# A minibinder against a histidine-pathway isomerase

An arginine sat on a helix at one edge of our site, near a second helix bearing a histidine and an aspartate. The target was 1-(5-phosphoribosyl)-5-[(5-phosphoribosylamino)methylideneamino] imidazole-4-carboxamide isomerase, and the 68-residue binder faced it with its third and fourth helices. Every structure and outcome here was computed, not measured.

The target: MLLIPAIDLKDGQCVRLRQGAMDDATIFSDDPVKVAAHWRDQGARRLHLVDLNGAFAGKPKNLAVIRDILGEVGEDMPVQLGGGIRDLDTIEAYLDMGLAYVIIGTAAVKTPGFLHDACDAFPGQVIVGLDAKDGMVAIDGWAKITNHNVIDLAKRFEDYGVNSVIYTDIGRDGMMTGVNIEATVKLAQALTIPVIASGGLTNLDDIRALCAVEDEGIEGAITGRAIYEGSIDFAAAQTLADELAG

The starting binder, our first baseline: SNDELMDMFIKFAKEQGADVDALKKALKDFKDNGGDDVIDLQELAYLFFRDQGVDLNKYYDALDAFFQ

This is the structural model for those sequences.
């Protein structure tokens, strides 16, 4: 199983949000390039970036630091980026900078035609991020457009041609409460494209639990808080995940 | 509701100088063909405004305000 370290960017700095709240951010590094290089050196094979300013503004806001990260690690480690992506020119600019994938979240749910256009224009390079609570799709952490089952929406987006789905359990994002294995497996079983788990990854037992169900269609897991607080040693965890894959 | 969302699309079309009569026809055809899925409705509206040359960032902002 692929473990994917996350860097959340706010004002060119590495931050951690509590349950997605922009006003509850903790800065833990002012050198995102060094943090990205650290994960590469620990054996990461993909990096997850979030442009938090961009997500709030609905347009790119951390271009300089994203470009610097790609300059340092982009040839060694594929980088995926979300936040504020809602037009094709933005996607093209990001892919031209060297991103392996762009991640479309809220815009996919609010304007599904945009997601469809993006998949047509950039085949294989578009990931959709779906946030859910109790199996229902949420926007901005809430149940707006609320009567859509996450599985039904993910199947529609699979038909559009998304490369993969990042599934975030909103109640567990940035929390040390464990991964929602049951919900993640249900989604993976309904799709033919891979699922990336997000939210609540806490310790090596969570990694073992995900690896045990990897064959259901789980490609990877995004980890943030746990690897920065040290409850997961990233290098040891990725080695374990690789050994359990065979 | 879908009806409220359709009303917002018509208002937005007027504000952007898009072809309001063409939009009304497309929305009527959607309803007449049994359309009731909000995702299908949003996709229809996106394609319409894209083809009209509307600034899609303004369309996104209008949707964001509606679902606030």
């Amino acid at each position: 199983m692929l473990l994917i370290p996350a860097i959340d960017l706010k004002d060119g700095q590495c931050v951690r949000l509590r349950q997605g709240a922009m006003d509850d951010a903790t800065i833990f590094s002012d050198d995102p390039v060094k943090v990205a290089a650290h994960w590469r050196d620990q054996g990461a094979r993909r990096l997850h970036l979030v442009d938090l300013n961009g997500a709030f503004a609905g347009k790119p806001k951390n271009l300089a630091v994203i470009r610097d990260i790609l300059g340092e690690v982009g040839e060694d480690m594929p980088v995926q980026l979300g936040g504020g992506i809602r037009d094709l020119d933005t996607i093209e600019a990001y892919l031209d900078m060297g991103l392996a994938y762009v991640i479309i979240g809220t815009a996919a749910v609010k304007t599904p035609g945009f997601l469809h256009d993006a998949c047509d224009a950039f085949p294989g390079q578009v990931i959709v991020g779906l946030d859910a609570k109790d199996g229902m799709v949420a926007i901005d952490g809430w149940a707006k457009i609320t009567n859509h089952n996450v599985i039904d929406l993910a199947k529609r987006f699979e038909d559009y041609g998304v490369n993969s789905v990042i599934y975030t359990d909103i109640g567990r994002d940035g929390m040390m409460t464990g991964v929602n294995i049951e919900a993640t497996v249900k989604l993976a079983q309904a799709l033919t494209i891979p699922v990336i788990a997000s939210g609540g990854l806490t310790n090596l037992d969570d990694i073992r639990a995900l690896c045990a169900v990897e064959d259901e269609g789980i490609e990877g897991a995004i980890t943030g808080r746990a690897i920065y607080e040290g409850s997961i040693d990233f290098a040891a965890a990725q080695t374990l995940a690789d050994e359990l894959a065979g | 509701s879908n009806d409220e969302l359709m009303d917002m699309f018509i208002k937005f079309a007027k504000e952007q100088g898009a072809d309001v009569d063409a939009l009304k026809k497309a929305l009527k055809d959607f309803k007449d063909n049994g359309g009731d899925d909000v995702i299908d409705l949003q996709e229809l509206a996106y394609l319409f405004f894209r083809d009209q040359g509307v600034d899609l960032n303004k369309y996104y902002d209008a949707l964001d305000a509606f679902f606030q």

## The middle of helix 3

Let's begin with E43S. The binder's E43 lay against the target's G113 and Y160 and hydrogen-bonded to H116 and Y160. Against the baseline, the change was predicted to leave a poorer binder. The mutant could not be placed reliably, but serine was probably too short to reach those partners.

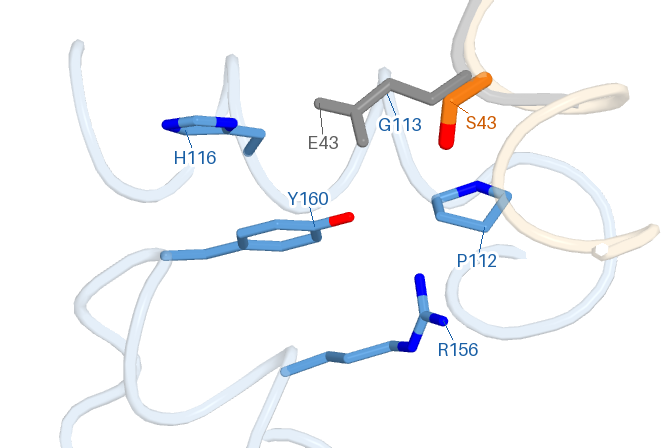
E43S near target H116 and Y160, with the old side chain gray, the new one orange and target residues blue. The close-ups each come from a single predicted structure, whose polar contacts are dashed; the text goes by what most predictions agree on, which may be fewer bonds.

Next came E43R/Y46I, which also replaced a tyrosine that covered the target's G113 and F114 and hydrogen-bonded to D117. The pair seemed to diminish predicted affinity sharply. No trustworthy placement emerged, and we could not divide the blame between the changes.

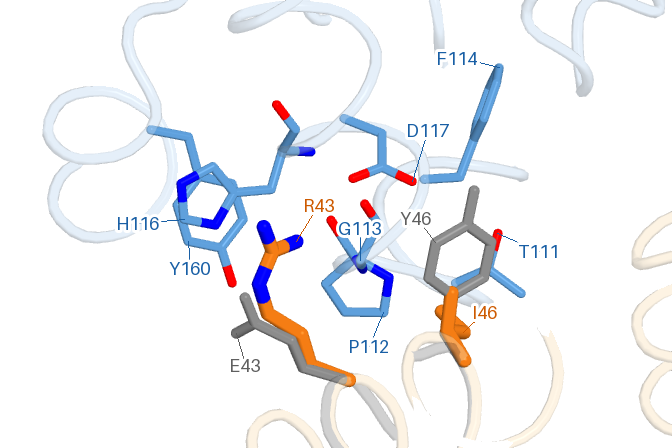
E43R/Y46I laid onto the earlier pose, near target G113, H116, D117 and Y160.

L47F, a turn along from position 43, replaced a leucine that only grazed the target's D117. It was expected to strengthen the complex greatly, and became the baseline. The ring rested on G113, H116 and D117. Glycine leaves a helix surface open, and a broad, flat side chain likely covered that space better.

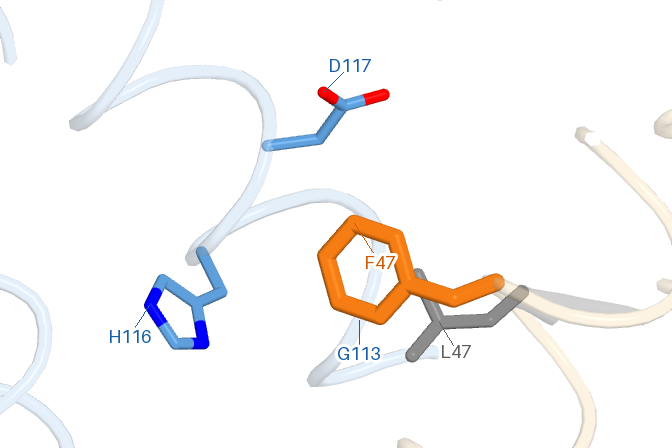
L47F beside target G113, H116 and D117.

E43K reversed the charge of the glutamate that bonded to the target's H116 and Y160. The binder ended up with about the same predicted binding, so we kept E43. Lysine still lay against G113 and Y160 and bonded to H116. Set beside serine, this suggested that reach mattered more than negative charge.

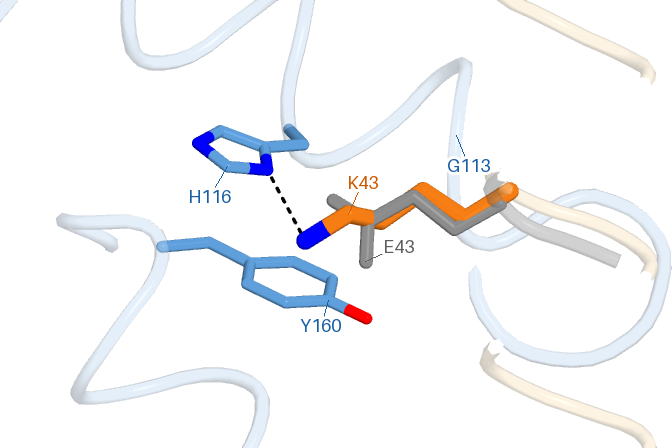
E43K with target G113, H116 and Y160.

## Charged partners on either side

F47Y/D64N altered both the ring over the target's G113, H116 and D117 and a helix 4 aspartate salt-bridged to K110. The computed verdict was strongly destabilizing for binding. Y47 touched G113 and hydrogen-bonded to H116, displacing E43 as its partner, while N64 made only a hydrogen bond to K110. Either reduced packing or the lost charge could have been responsible.

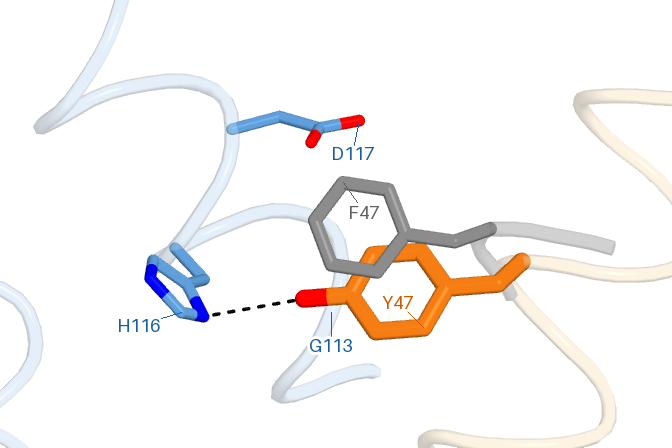
F47Y, one change of the pair, with target G113, H116 and D117.

D64Q replaced that same partner of the target's K110 on its own. The prediction was a much poorer binder than the baseline. Its placement was uncertain, but both amides tried here removed a negative charge, so the salt bridge plausibly mattered.

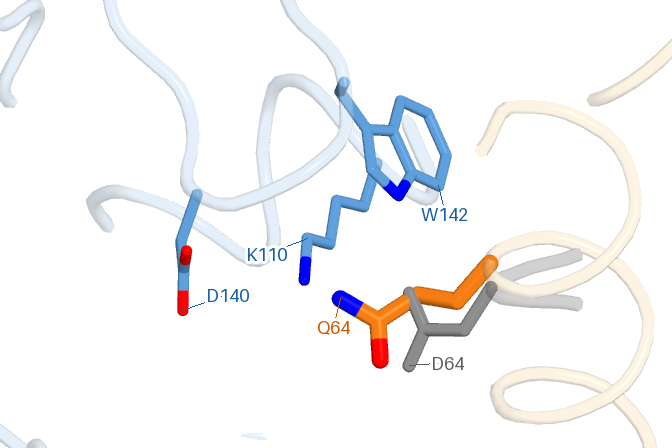
D64Q laid onto the earlier pose, near target K110, D140 and W142.

Back on helix 3, D40L replaced an aspartate salt-bridged to the target's R156. This appeared to cut modelled affinity severely. Leucine still leaned on the arginine, but E43 lost its bond to H116. Nonpolar contact was apparently no substitute for charge pairing.

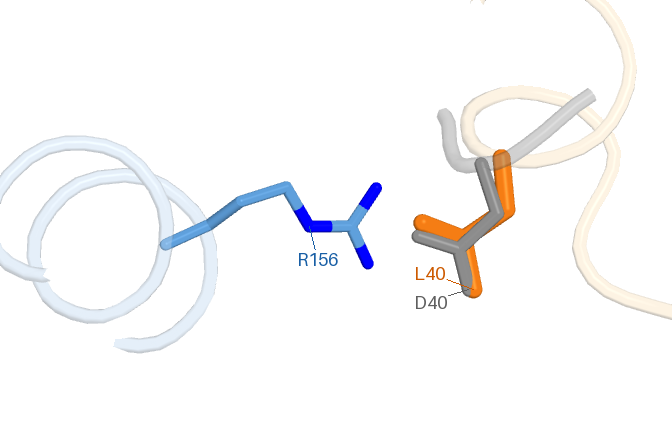
D40L beside target R156.

## Along the face of helix 3

Y46F removed just the hydroxyl from the ring that covered the target's G113 and F114 and bonded to D117. We would expect a far weaker complex from this model. Phenylalanine kept the packing but lost the hydrogen bond, which pointed to the hydroxyl as the valuable part.

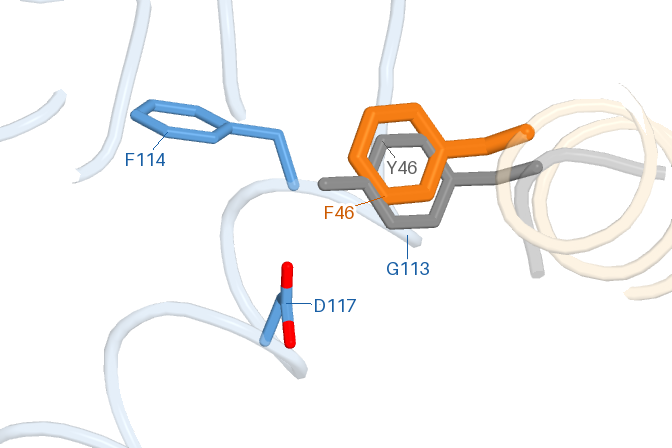
Y46F with target G113, F114 and D117.

R50N shortened the arginine that formed a salt bridge with that same D117. In the prediction, the binder ended up binding worse. Asparagine scarcely reached the aspartate, presumably lacking both the length and the charge to pair with it.

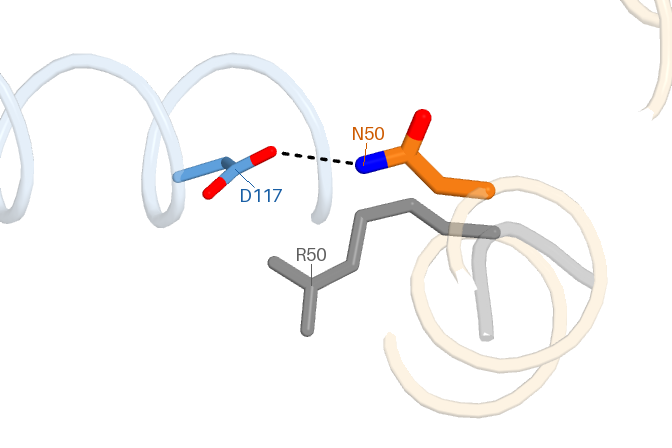
R50N near target D117.

I39S took us to an isoleucine nestled among the target's P112, H148, L153 and R156. The change was computed to be heavily destabilizing for binding. Serine retained contact only with R156, probably leaving a largely nonpolar hollow unfilled.

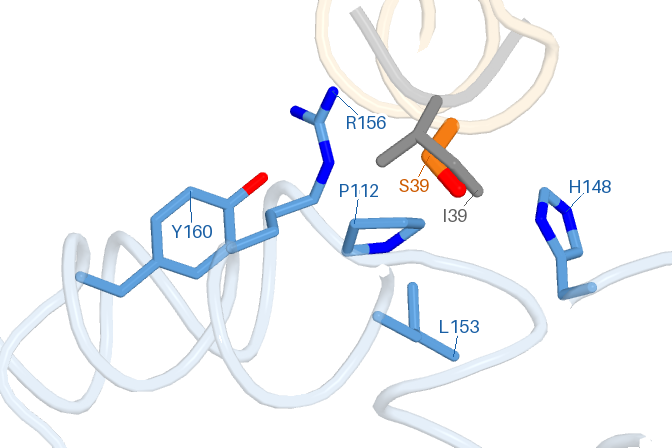
I39S among target P112, H148, L153 and R156.

I39Y/F67Y put a ring in that hollow and added a hydroxyl to the helix 4 phenylalanine resting on the target's W142 and I145. Together they were predicted to give a better binder, and became the baseline. Y39 kept isoleucine's contacts and hydrogen-bonded to H148, while Y67 merely brushed G141, K144 and I145. Position 39 looked the likelier source of the gain, though neither change was tested alone.

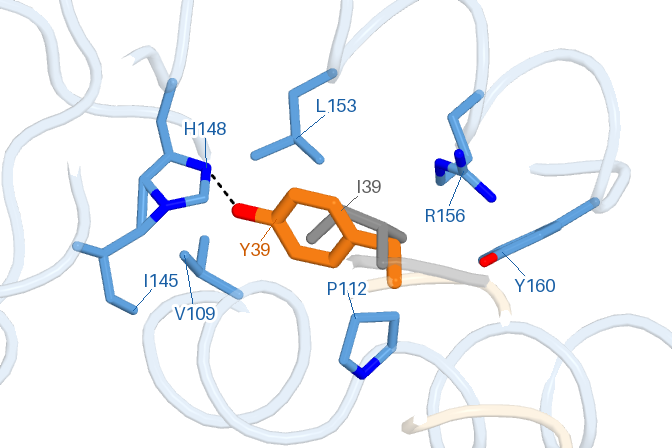
I39Y, one change of the pair, among target P112, H148, L153 and R156.

## The periphery

E4S changed a helix 1 glutamate with no lasting target contact. It seemed to enhance predicted affinity, and we carried it forward. Serine made no steady contact either, although Y39 traded H148 for F157 and a hydrogen bond to the backbone of the target's A108. The contacts did not explain how so distant a change acted.

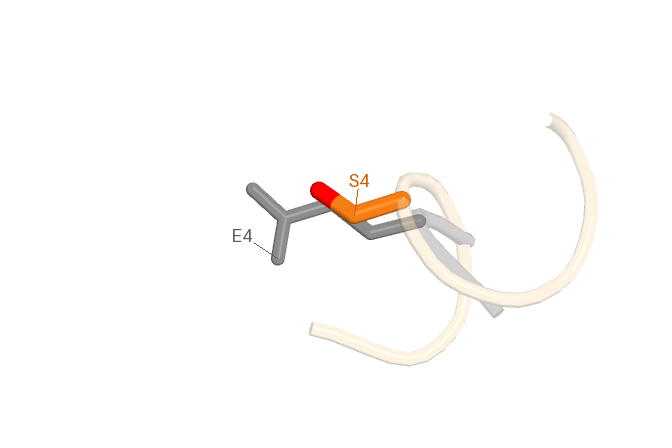
E4S, with no target residue close enough to draw.

Y67K replaced the tyrosine that now only skimmed the target's K144. The complex was expected to weaken considerably, even though lysine hydrogen-bonded to the backbone of K110. A positive charge near K110 and K144 may have been unwelcome, but the contacts alone did not account for the loss.

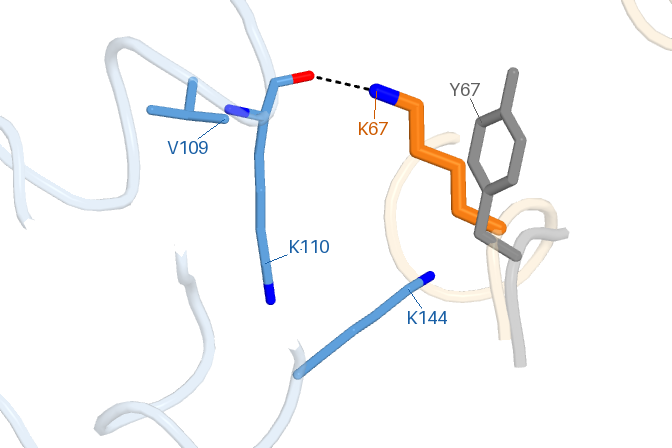
Y67K near target V109, K110 and K144.

D37A/Y46P changed a loop aspartate salt-bridged to the target's R156, along with the tyrosine spanning T111, G113, F114 and D117. This mutant ended up binding far worse in the calculation, with no dependable placement. Both side chains lost their polar groups and proline may have distorted helix 3, but we could not separate these effects.

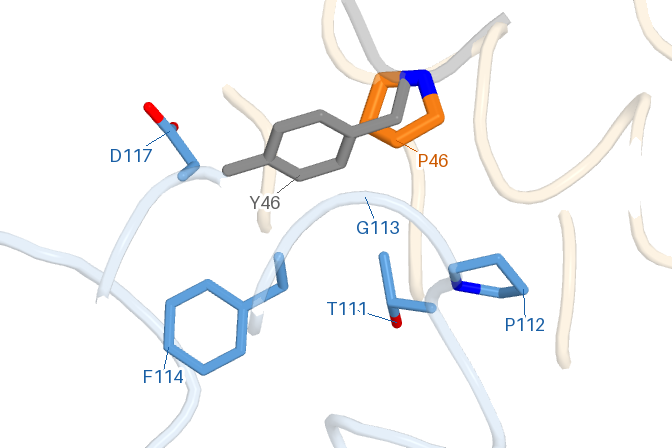
Y46P, one change of the pair, laid onto the earlier pose near target G113, F114 and D117.

N57T replaced a helix 4 asparagine that hydrogen-bonded to the target's loop residues R86 and D87. The predicted verdict was strongly destabilizing for binding. Threonine made only glancing contact with D87. Its short, branched side chain probably could not bridge the two as an amide did.

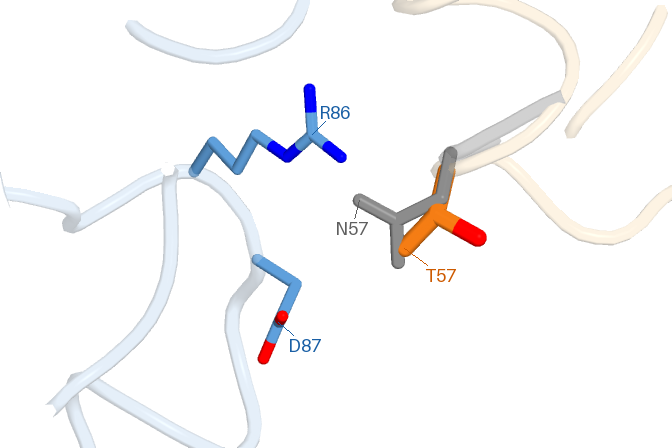
N57T beside target R86 and D87.

Q42R lengthened a helix 3 glutamine lying against the target's P112. It was predicted to leave the binder essentially unchanged, so Q42 stayed. Arginine kept P112 and bonded to the backbone of V109, while Y39 swapped A108 and F157 for H148. Those gains and losses may have cancelled.

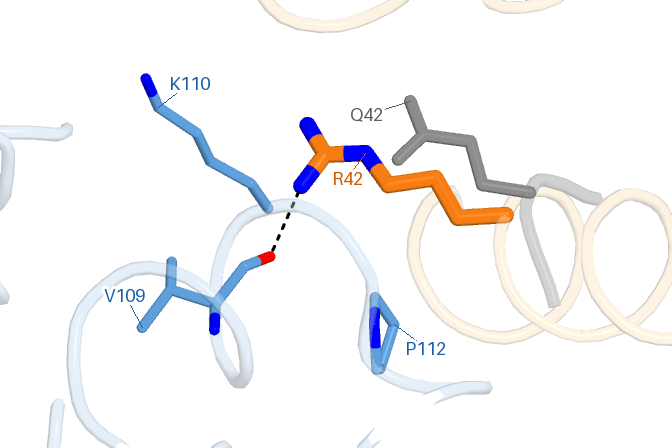
Q42R with target V109, K110 and P112.

## The whole interface

The best design carried E4S/I39Y/L47F/F67Y. It was predicted to bind far better than the start, with a confidently modelled interface.

Its sequence: SNDSLMDMFIKFAKEQGADVDALKKALKDFKDNGGDDVYDLQELAYFFFRDQGVDLNKYYDALDAFYQ

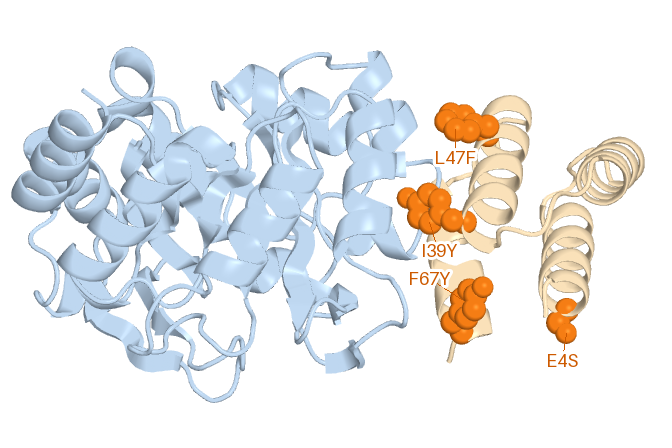
The final complex, with the target pale blue, the binder pale orange and the changed side chains as orange spheres.

So what did this target want? The predictions favored large side chains along binder helix 3: tyrosine at 39 between the target's P112 and L153, phenylalanine at 47 over G113, and tyrosine at 46 with its hydroxyl on D117. Position 43 accepted glutamate or lysine, both able to reach H116, and position 42 took glutamine or arginine.

Around that center, they favored matched polar partners: binder D40 for the target's R156, R50 for D117, D64 for K110, and N57 for R86 and D87. Binder D37 and D61 also paired with target arginines, and Y60 lay against A107 and K110, though none was changed alone. Serine at 4 was favored for unclear reasons.

The predictions argued against shrinking positions 39 or 43, removing the Y46 hydroxyl, neutralizing the charges at 40, 50 or 64, and placing threonine at 57 or lysine at 67.